Researcher: The target is a bacterial DUF2442 domain-containing protein.

Target sequence: MNTIISEIEPVAIRAWAENRLIYVELTDGRVIAFPADRFRILKEASENELQEVRIEVEGHALRWDTLDEDLTVAGVVAGRFQLPLPENHTQARAA

Starting minibinder sequence: GEEELLAAFERLARQPADEAALEIRLASIRSVVGKVNLSKRVTKRIMEIYRIFEEELREIREAQ

This is the structural model for those sequences.
């Protein structure tokens, strides 16, 4: 069974923002999401500004022109974020 | 490392290029962005250079 390149090195085909999450649809069939608050510039942005996200560099980058912010899709897929998650998000809850 | 990559692309941005050379430059940046873990600063600068090459390519194609 052959693995196609888009599944090994996926890039973005769509991106959008909702409820302070950035969503990215990838060429390997996944839709991933990450909190805007994981990135310094995006954390300070309004929801309307976040919604301006565009795919650039043939799916390799996400760009917010008004914010002058670029993220690499490879970095996002790899979990390379600038800021930590809130403490209650990263801890198991007591039963 | 990433500083040497950036310096190479900055040198290319100062050189004139035809359509074929610009396509190679754009493909090289796409490969680097997809495969190399770049700092925020270098990512920002490489994206600026990519947009410069894109605009130059667009201008060449529109002049034809």
């Amino acid at each position: 069974m052959n693995t196609i390149i888009s599944e090994i090195e996926p890039v973005a085909i769509r991106a959008w923002a909702e409820n302070r999450l950035i969503y990215v649809e990838l060429t390997d069939g996944r839709v991933i999401a990450f909190p805007a608050d994981r990135f310094r510039i995006l954390k300070e942005a309004s929801e309307n500004e976040l919604q301006e996200v565009r795919i650039e560099v043939e799916g390799h980058a996400l760009r917010w022109d008004t914010l002058d912010e670029d993220l690499t899709v490879a970095g996002v897929v790899a979990g390379r974020f600038q800021l930590p998650l809130p403490e209650n998000h990263t801890q198991a809850r007591a039963a | 490392g990433e500083e040497e990559l950036l310096a190479a692309f900055e040198r290319l941005a100062r050189q004139p290029a035809d359509e074929a050379a610009l396509e190679i430059r754009l493909a090289s940046i796409r490969s680097v962005v997809g495969k190399v873990n770049l700092s925020k600063r270098v990512t920002k600068r490489i994206m600026e250079i990519y947009r410069i090459f894109e605009e130059e390519l667009r201008e060449i194609r529109e002049a034809q």

Modeller: All structures and outcomes here come from computation, not from experiment.

Researcher: The first candidate combines V33Y and K40R. Binder V33, in helix 2, rests against target H60 and T72, while binder K40, in helix 3, forms a salt bridge with target E69. What is the net effect on predicted binding?

Modeller: A large net loss, so the starting sequence remains the working design. The variant cannot be placed reliably on the target. Tyrosine may be too bulky for the valine's space, but with both changes made together, neither can take the blame alone.

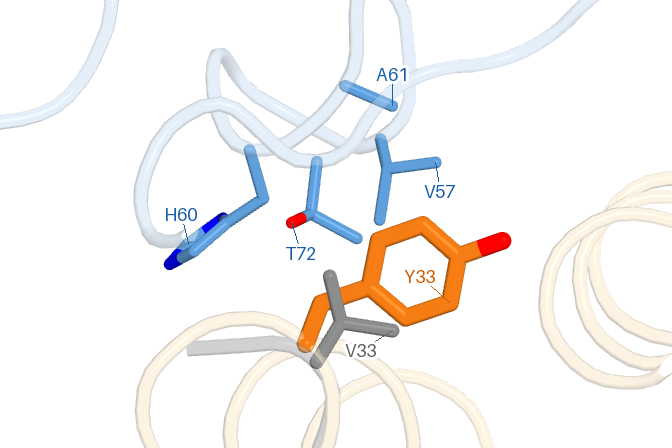
V33Y beside target V57, H60, A61 and T72, with the old side chain gray, the new one orange and target residues blue. The close-ups each come from a single predicted structure, whose polar contacts are dashed; the discussion ignores those that don't recur across predictions.

Researcher: Binder M47, in helix 3, lies against target V57, A61 and D70. If M47T were the only difference, would binding remain the same?

Modeller: No, it is predicted to fall sharply, and M47 stays. No dependable bound arrangement emerges. Threonine is probably too short and polar to cover this partly hydrophobic patch, and its branching next to the backbone suits a helix poorly.

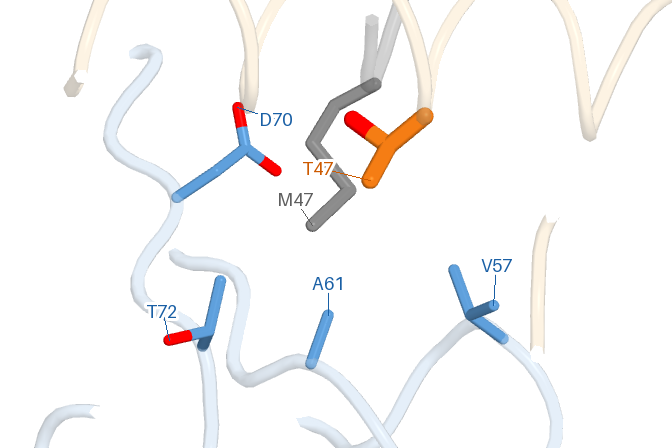
M47T with target V57, A61, D70 and T72.

Researcher: Binder R30, in helix 2, lies across target V57, E58 and H60, forming a salt bridge with E58. With R30N, would the complex be more or less stable?

Modeller: Far less stable in the prediction, so the change is dropped. The binder's position becomes uncertain. Asparagine has neither arginine's length nor its charge, so it likely gives up both the packing and the salt bridge.

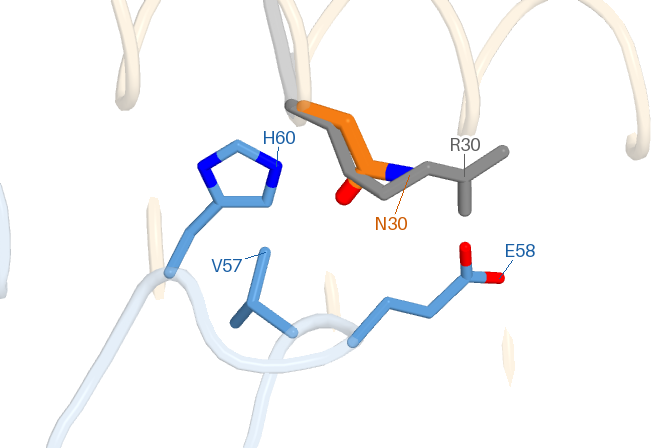
R30N with target V57, E58 and H60.

Researcher: M47L returns to the binder methionine that meets target V57, A61 and D70. Is complex formation favoured or disfavoured?

Modeller: Strongly favoured, by prediction, and L47 enters the working design. The leucine packs against target D70, and binder R30 gains a backbone hydrogen bond with target H60. Leucine touches less of the target than methionine does, so its contacts alone don't explain the gain. Being hydrophobic, comfortable in a helix and less flexible, it may seat the binder at a smaller cost in lost motion.

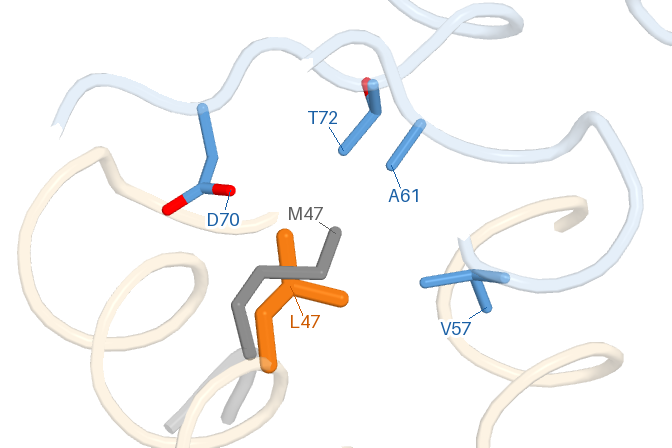
M47L with target V57, A61, D70 and T72.

Researcher: Binder N37, in the loop between helices 2 and 3, leans on target R80 and hydrogen bonds to it. Gain, loss or no change from N37P?

Modeller: A predicted loss, and N37 is kept. Proline makes no lasting contact with the target. Its ring cannot replace the amide's hydrogen bond, and it may also constrain the loop unhelpfully.

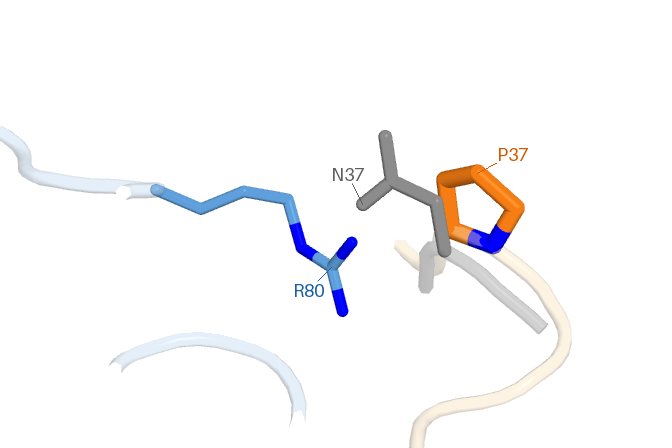
N37P beside target R80.

Researcher: Binder Y50, in helix 3, sits against target V57. For Y50L, in which direction does binding move, if any?

Modeller: Steeply downward in the prediction, so Y50 remains. There is no trustworthy placement from which to read new contacts. Leucine is hydrophobic too, which suggests that this site needs something more, perhaps the reach and broad face of the aromatic ring.

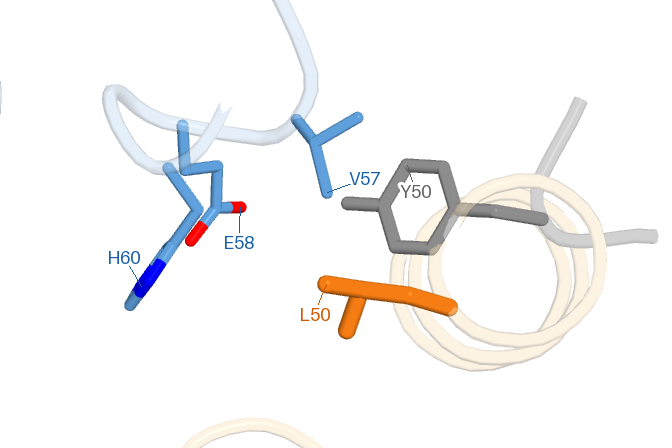
Y50L with target V57, E58 and H60.

Researcher: The next candidate pairs L5I with G34S. Binder L5, in helix 1, has no regular contact with the target, and binder G34, in helix 2, only grazes target H60 and A74. What is the net effect?

Modeller: A net gain in predicted binding, and both changes join the working design. I5 stays out of the interface, while S34 brushes target E9, H60 and A74. Binder K35 gains a salt bridge with target E9, and binder R30 loses its backbone hydrogen bond with target H60. Serine may steady the helix better than flexible glycine, though the contributions of the two changes cannot be separated.

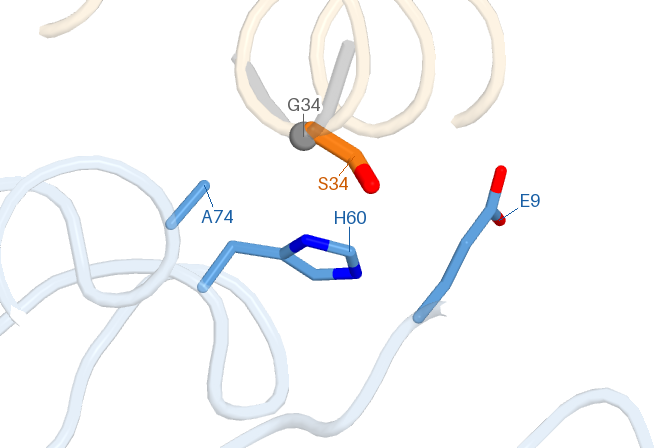
G34S with target E9, H60 and A74.

Researcher: Binder V33 now rests on target T72. If V33K were the only difference from the working design, would binding hold steady?

Modeller: No, a large decrease is predicted, and valine stays. The complex has no convincing geometry. A plausible reason is that lysine brings a long, charged side chain into a close-fitting spot, where it would shed water without a compensating partner.

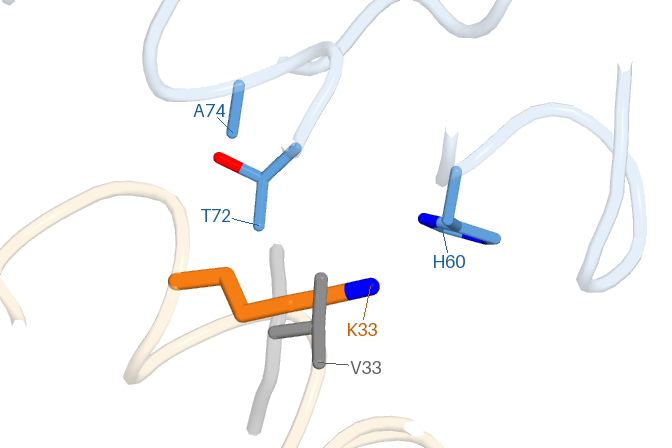
V33K with target H60, T72 and A74.

Researcher: Binder K35, in helix 2, has that salt bridge with target E9. Would K35Y make the complex more or less stable?

Modeller: Less stable, as modelled, so K35 is retained. Tyrosine packs against target E9 and hydrogen bonds to it, and binder S34 gains a hydrogen bond to target H60. These added contacts don't account for the decline. Losing a positive charge near the glutamate may cost more than they return.

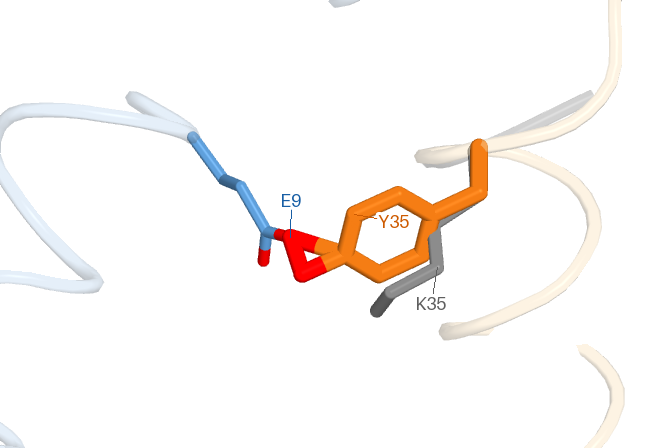
K35Y beside target E9.

Researcher: R30Y puts an aromatic ring in place of the binder arginine that spans target V57, E58 and H60. Does that favour or disfavour complex formation?

Modeller: It is predicted to disfavour it heavily, and the working design keeps R30. No reliable binding mode is found. Size alone seems insufficient, since a rigid, neutral ring can neither bend like arginine nor pair with the charge on target E58.

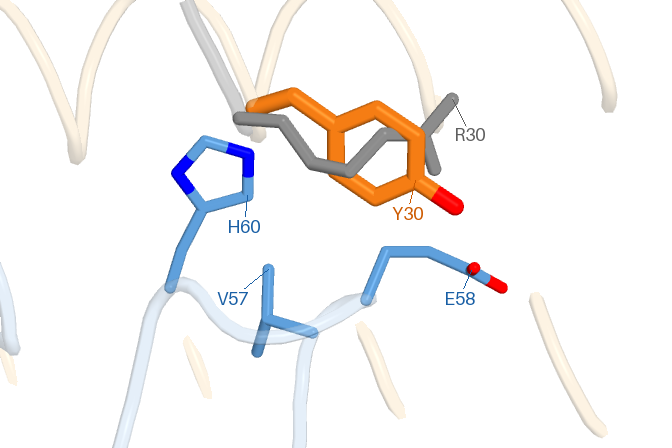
R30Y with target V57, E58 and H60.

Researcher: Take R30A and V33M together, replacing the binder's arginine at target V57, E58 and H60 and its valine at target T72. Gain, loss or no change?

Modeller: A large computed loss, and neither is carried forward. Where the binder would sit is unclear. Alanine removes most of the arginine side chain, and methionine may crowd the valine's site, but this candidate cannot tell those effects apart.

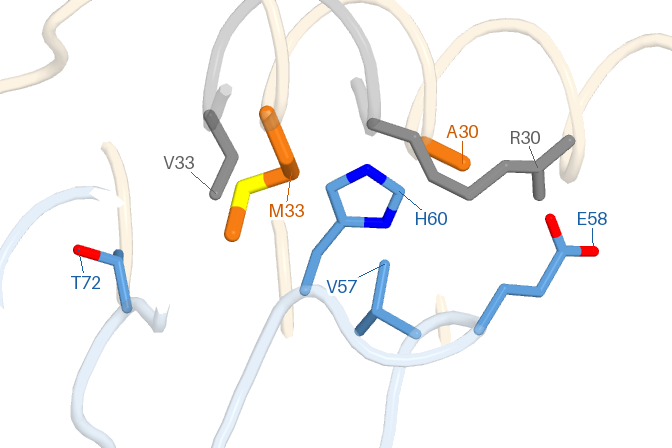
R30A and V33M with target V57, E58, H60 and T72.

Researcher: And R30A alone, replacing the same packing and the salt bridge to target E58? Which way does binding go?

Modeller: Far downward, the prediction says, so R30 stays. Alanine only skims target V57, E58 and H60, and the salt bridge is gone. This change suffices for a large loss, so the preceding pair says little about methionine at binder position 33.

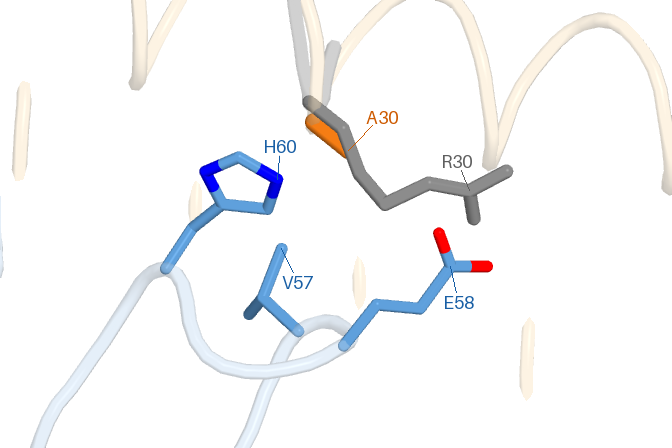
R30A with target V57, E58 and H60.

Researcher: K35R exchanges the binder lysine paired with target E9 for another positive residue. What is the net effect on binding?

Modeller: Essentially none is predicted, and the working design keeps K35. Arginine holds no persistent contact with the target, so that particular salt bridge appears dispensable. Taken with the tyrosine result, this suggests that positive charge in the area may matter more than a fixed pairing.

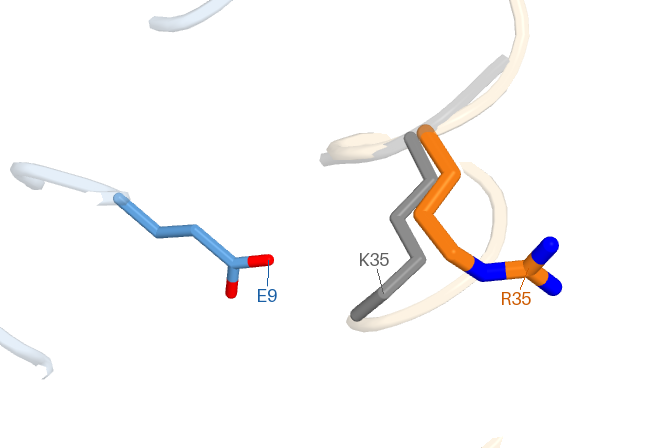
K35R beside target E9.

Researcher: Binder R30 covers target V57, E58 and H60, and binder L47 touches target D70. If R30T and L47M were the only differences, would binding remain the same?

Modeller: No, it is expected to drop greatly, and both are set aside. Threonine still meets target V57 and H60 but loses E58. Methionine again lies against target V57, A61 and D70, while binder K35 loses its bridge to target E9. Both changes plausibly hurt, since one removes a charge pair and the other reverses an earlier gain, but their shares are unknown.

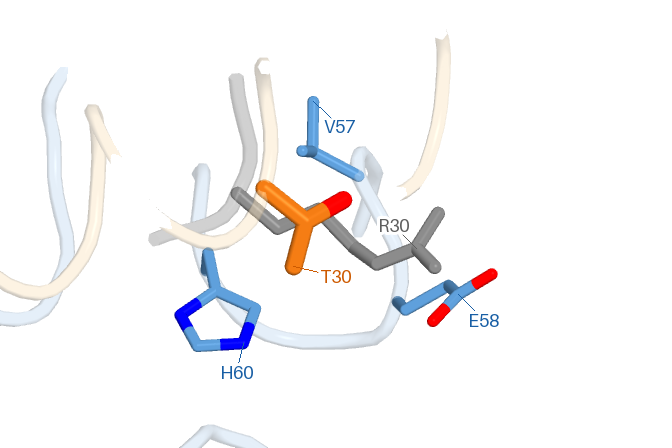
R30T with target V57, E58 and H60.

Researcher: Binder K40 forms a salt bridge with target E69. If K40Q went into the binder, would the complex be more or less stable?

Modeller: More stable, by prediction, and Q40 joins the working design. Glutamine hydrogen bonds to target E69 and to the backbone of target D70. Binder K44 switches its salt bridge from target D68 to E69, and binder E48 comes near the like-charged target D68. The amide probably suits this strand because it can engage the backbone while a neighbouring lysine takes over the charge pairing.

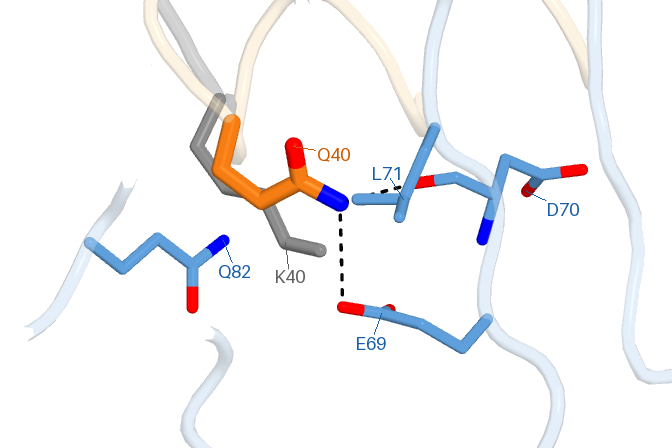
K40Q with target E69, D70, L71 and Q82.

Researcher: Binder R51, in helix 3, bridges to target D70 but also presses against the positive target R63. Is complex formation favoured or disfavoured by R51E?

Modeller: Strongly disfavoured in the model, so R51 stays. Glutamate finds no steady partner, and the binder shifts. Binder K44 loses its bridge to target E69, and binder E48 moves away from target D68. Repulsion from target D70 and its acidic neighbours likely outweighs any attraction to R63.

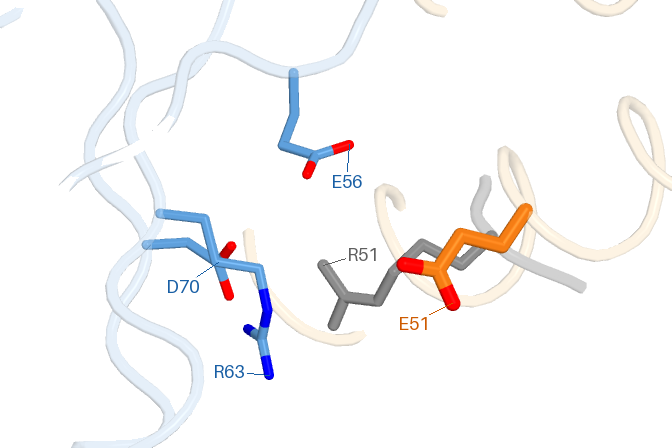
R51E with target E56, R63 and D70.

Researcher: Binder L47 now nestles against target V57 and D70. Gain, loss or no change from L47P?

Modeller: A large loss in predicted binding, and leucine is kept. The variant has no well-defined place on the target. Proline lacks the backbone hydrogen that a helix needs for its bonding, so it probably distorts helix 3 as well as removing leucine's packing.

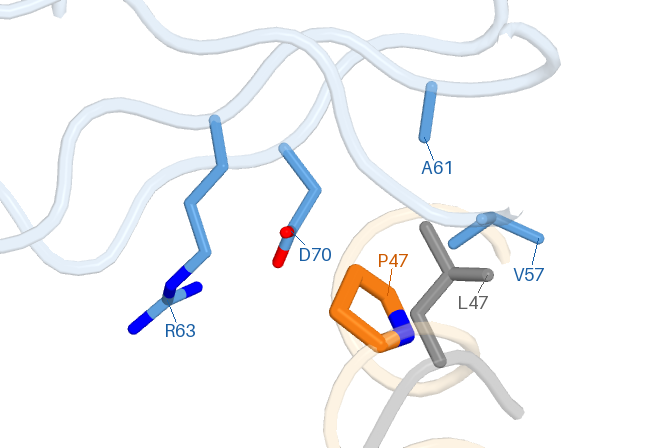
L47P laid onto the earlier design's pose, with target V57, A61, R63 and D70.

Researcher: R30G removes the binder side chain that lies along target V57 and H60 and pairs with E58. What is the direction of any change in binding?

Modeller: Sharply downward, as computed, and the working design is unchanged. Glycine makes only glancing contact with target V57 and H60. Binder V33 gains packing against target H60, and binder R51 gains a salt bridge with target E56, but these apparently cannot replace the arginine. Glycine may also loosen helix 2.

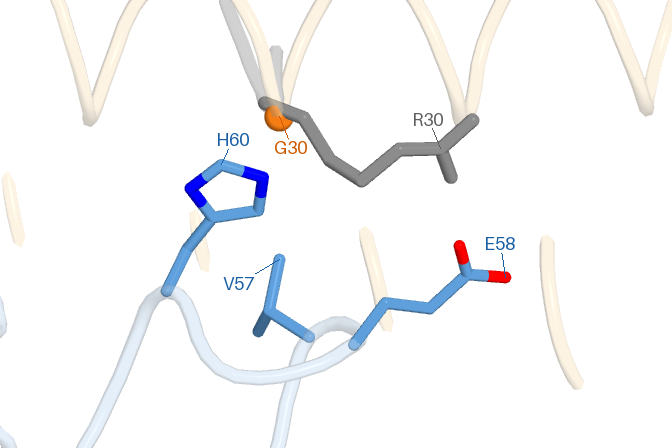
R30G with target V57, E58 and H60.

Researcher: In the working design, binder V33 only lightly touches target H60, T72 and A74. What is the net effect of V33I?

Modeller: No appreciable effect on predicted binding, so V33 stays. Isoleucine packs against target H60 without an evident benefit. The site seems to tolerate a little extra bulk when the side chain remains branched and hydrophobic.

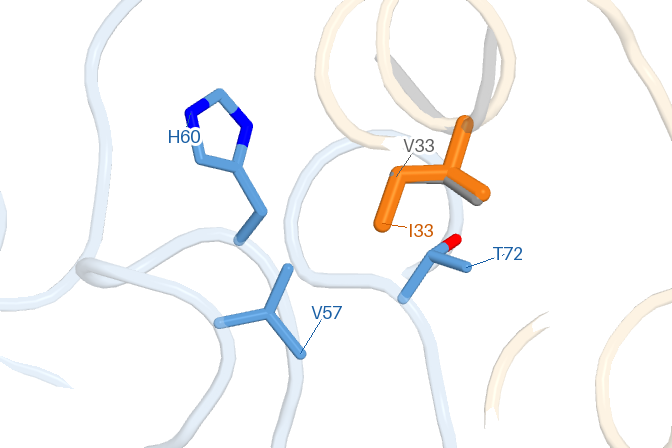
V33I with target V57, H60 and T72.

Researcher: Which design ranks highest overall?

Modeller: The one carrying L5I, G34S, K40Q and M47L. It is predicted to bind far better than the start, and its interface is modelled with confidence.

Its sequence is: GEEEILAAFERLARQPADEAALEIRLASIRSVVSKVNLSQRVTKRILEIYRIFEEELREIREAQ

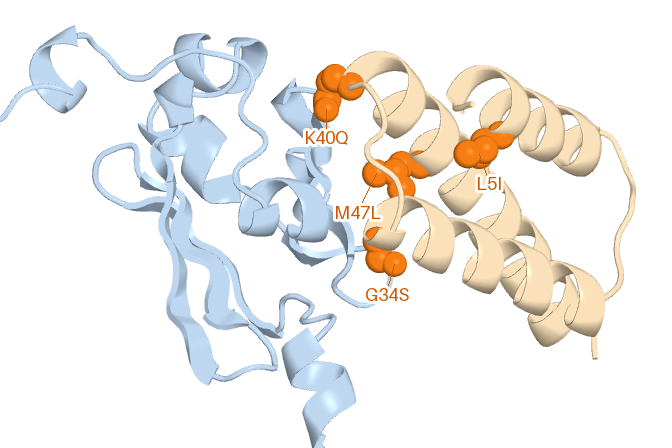
The whole final complex, with the target pale blue, the binder pale orange and the side chains that differ from the start as orange spheres.

Researcher: What does this target want from a binder?

Modeller: The predictions favour packing around target V57, supported by charged and polar contacts. At binder position 30 they favour arginine, which is long enough to lie across target V57 and H60 while pairing with E58. Every replacement there fares far worse. Binder Y50 and L47 complete the packing, with the aromatic ring preferred to leucine at 50, and leucine preferred to methionine, threonine or proline at 47.

Along the target's acidic strand, D68 to D70, they favour a neutral amide at binder position 40 and a positive arginine at 51. Binder K44 also engages that strand, although it is never varied. Toward the edge, they favour asparagine at binder position 37 for target R80, valine or isoleucine at binder 33, and lysine or arginine at binder 35. Binder I5 and S34 are supported only as a pair.

The predictions argue against shortening or neutralising binder R30, reversing the charge at 51, putting lysine at 33 or tyrosine at 35, and placing proline at 37 or 47. They also caution against judging a side chain by how much it touches, since extra contacts here do not reliably bring better predicted binding.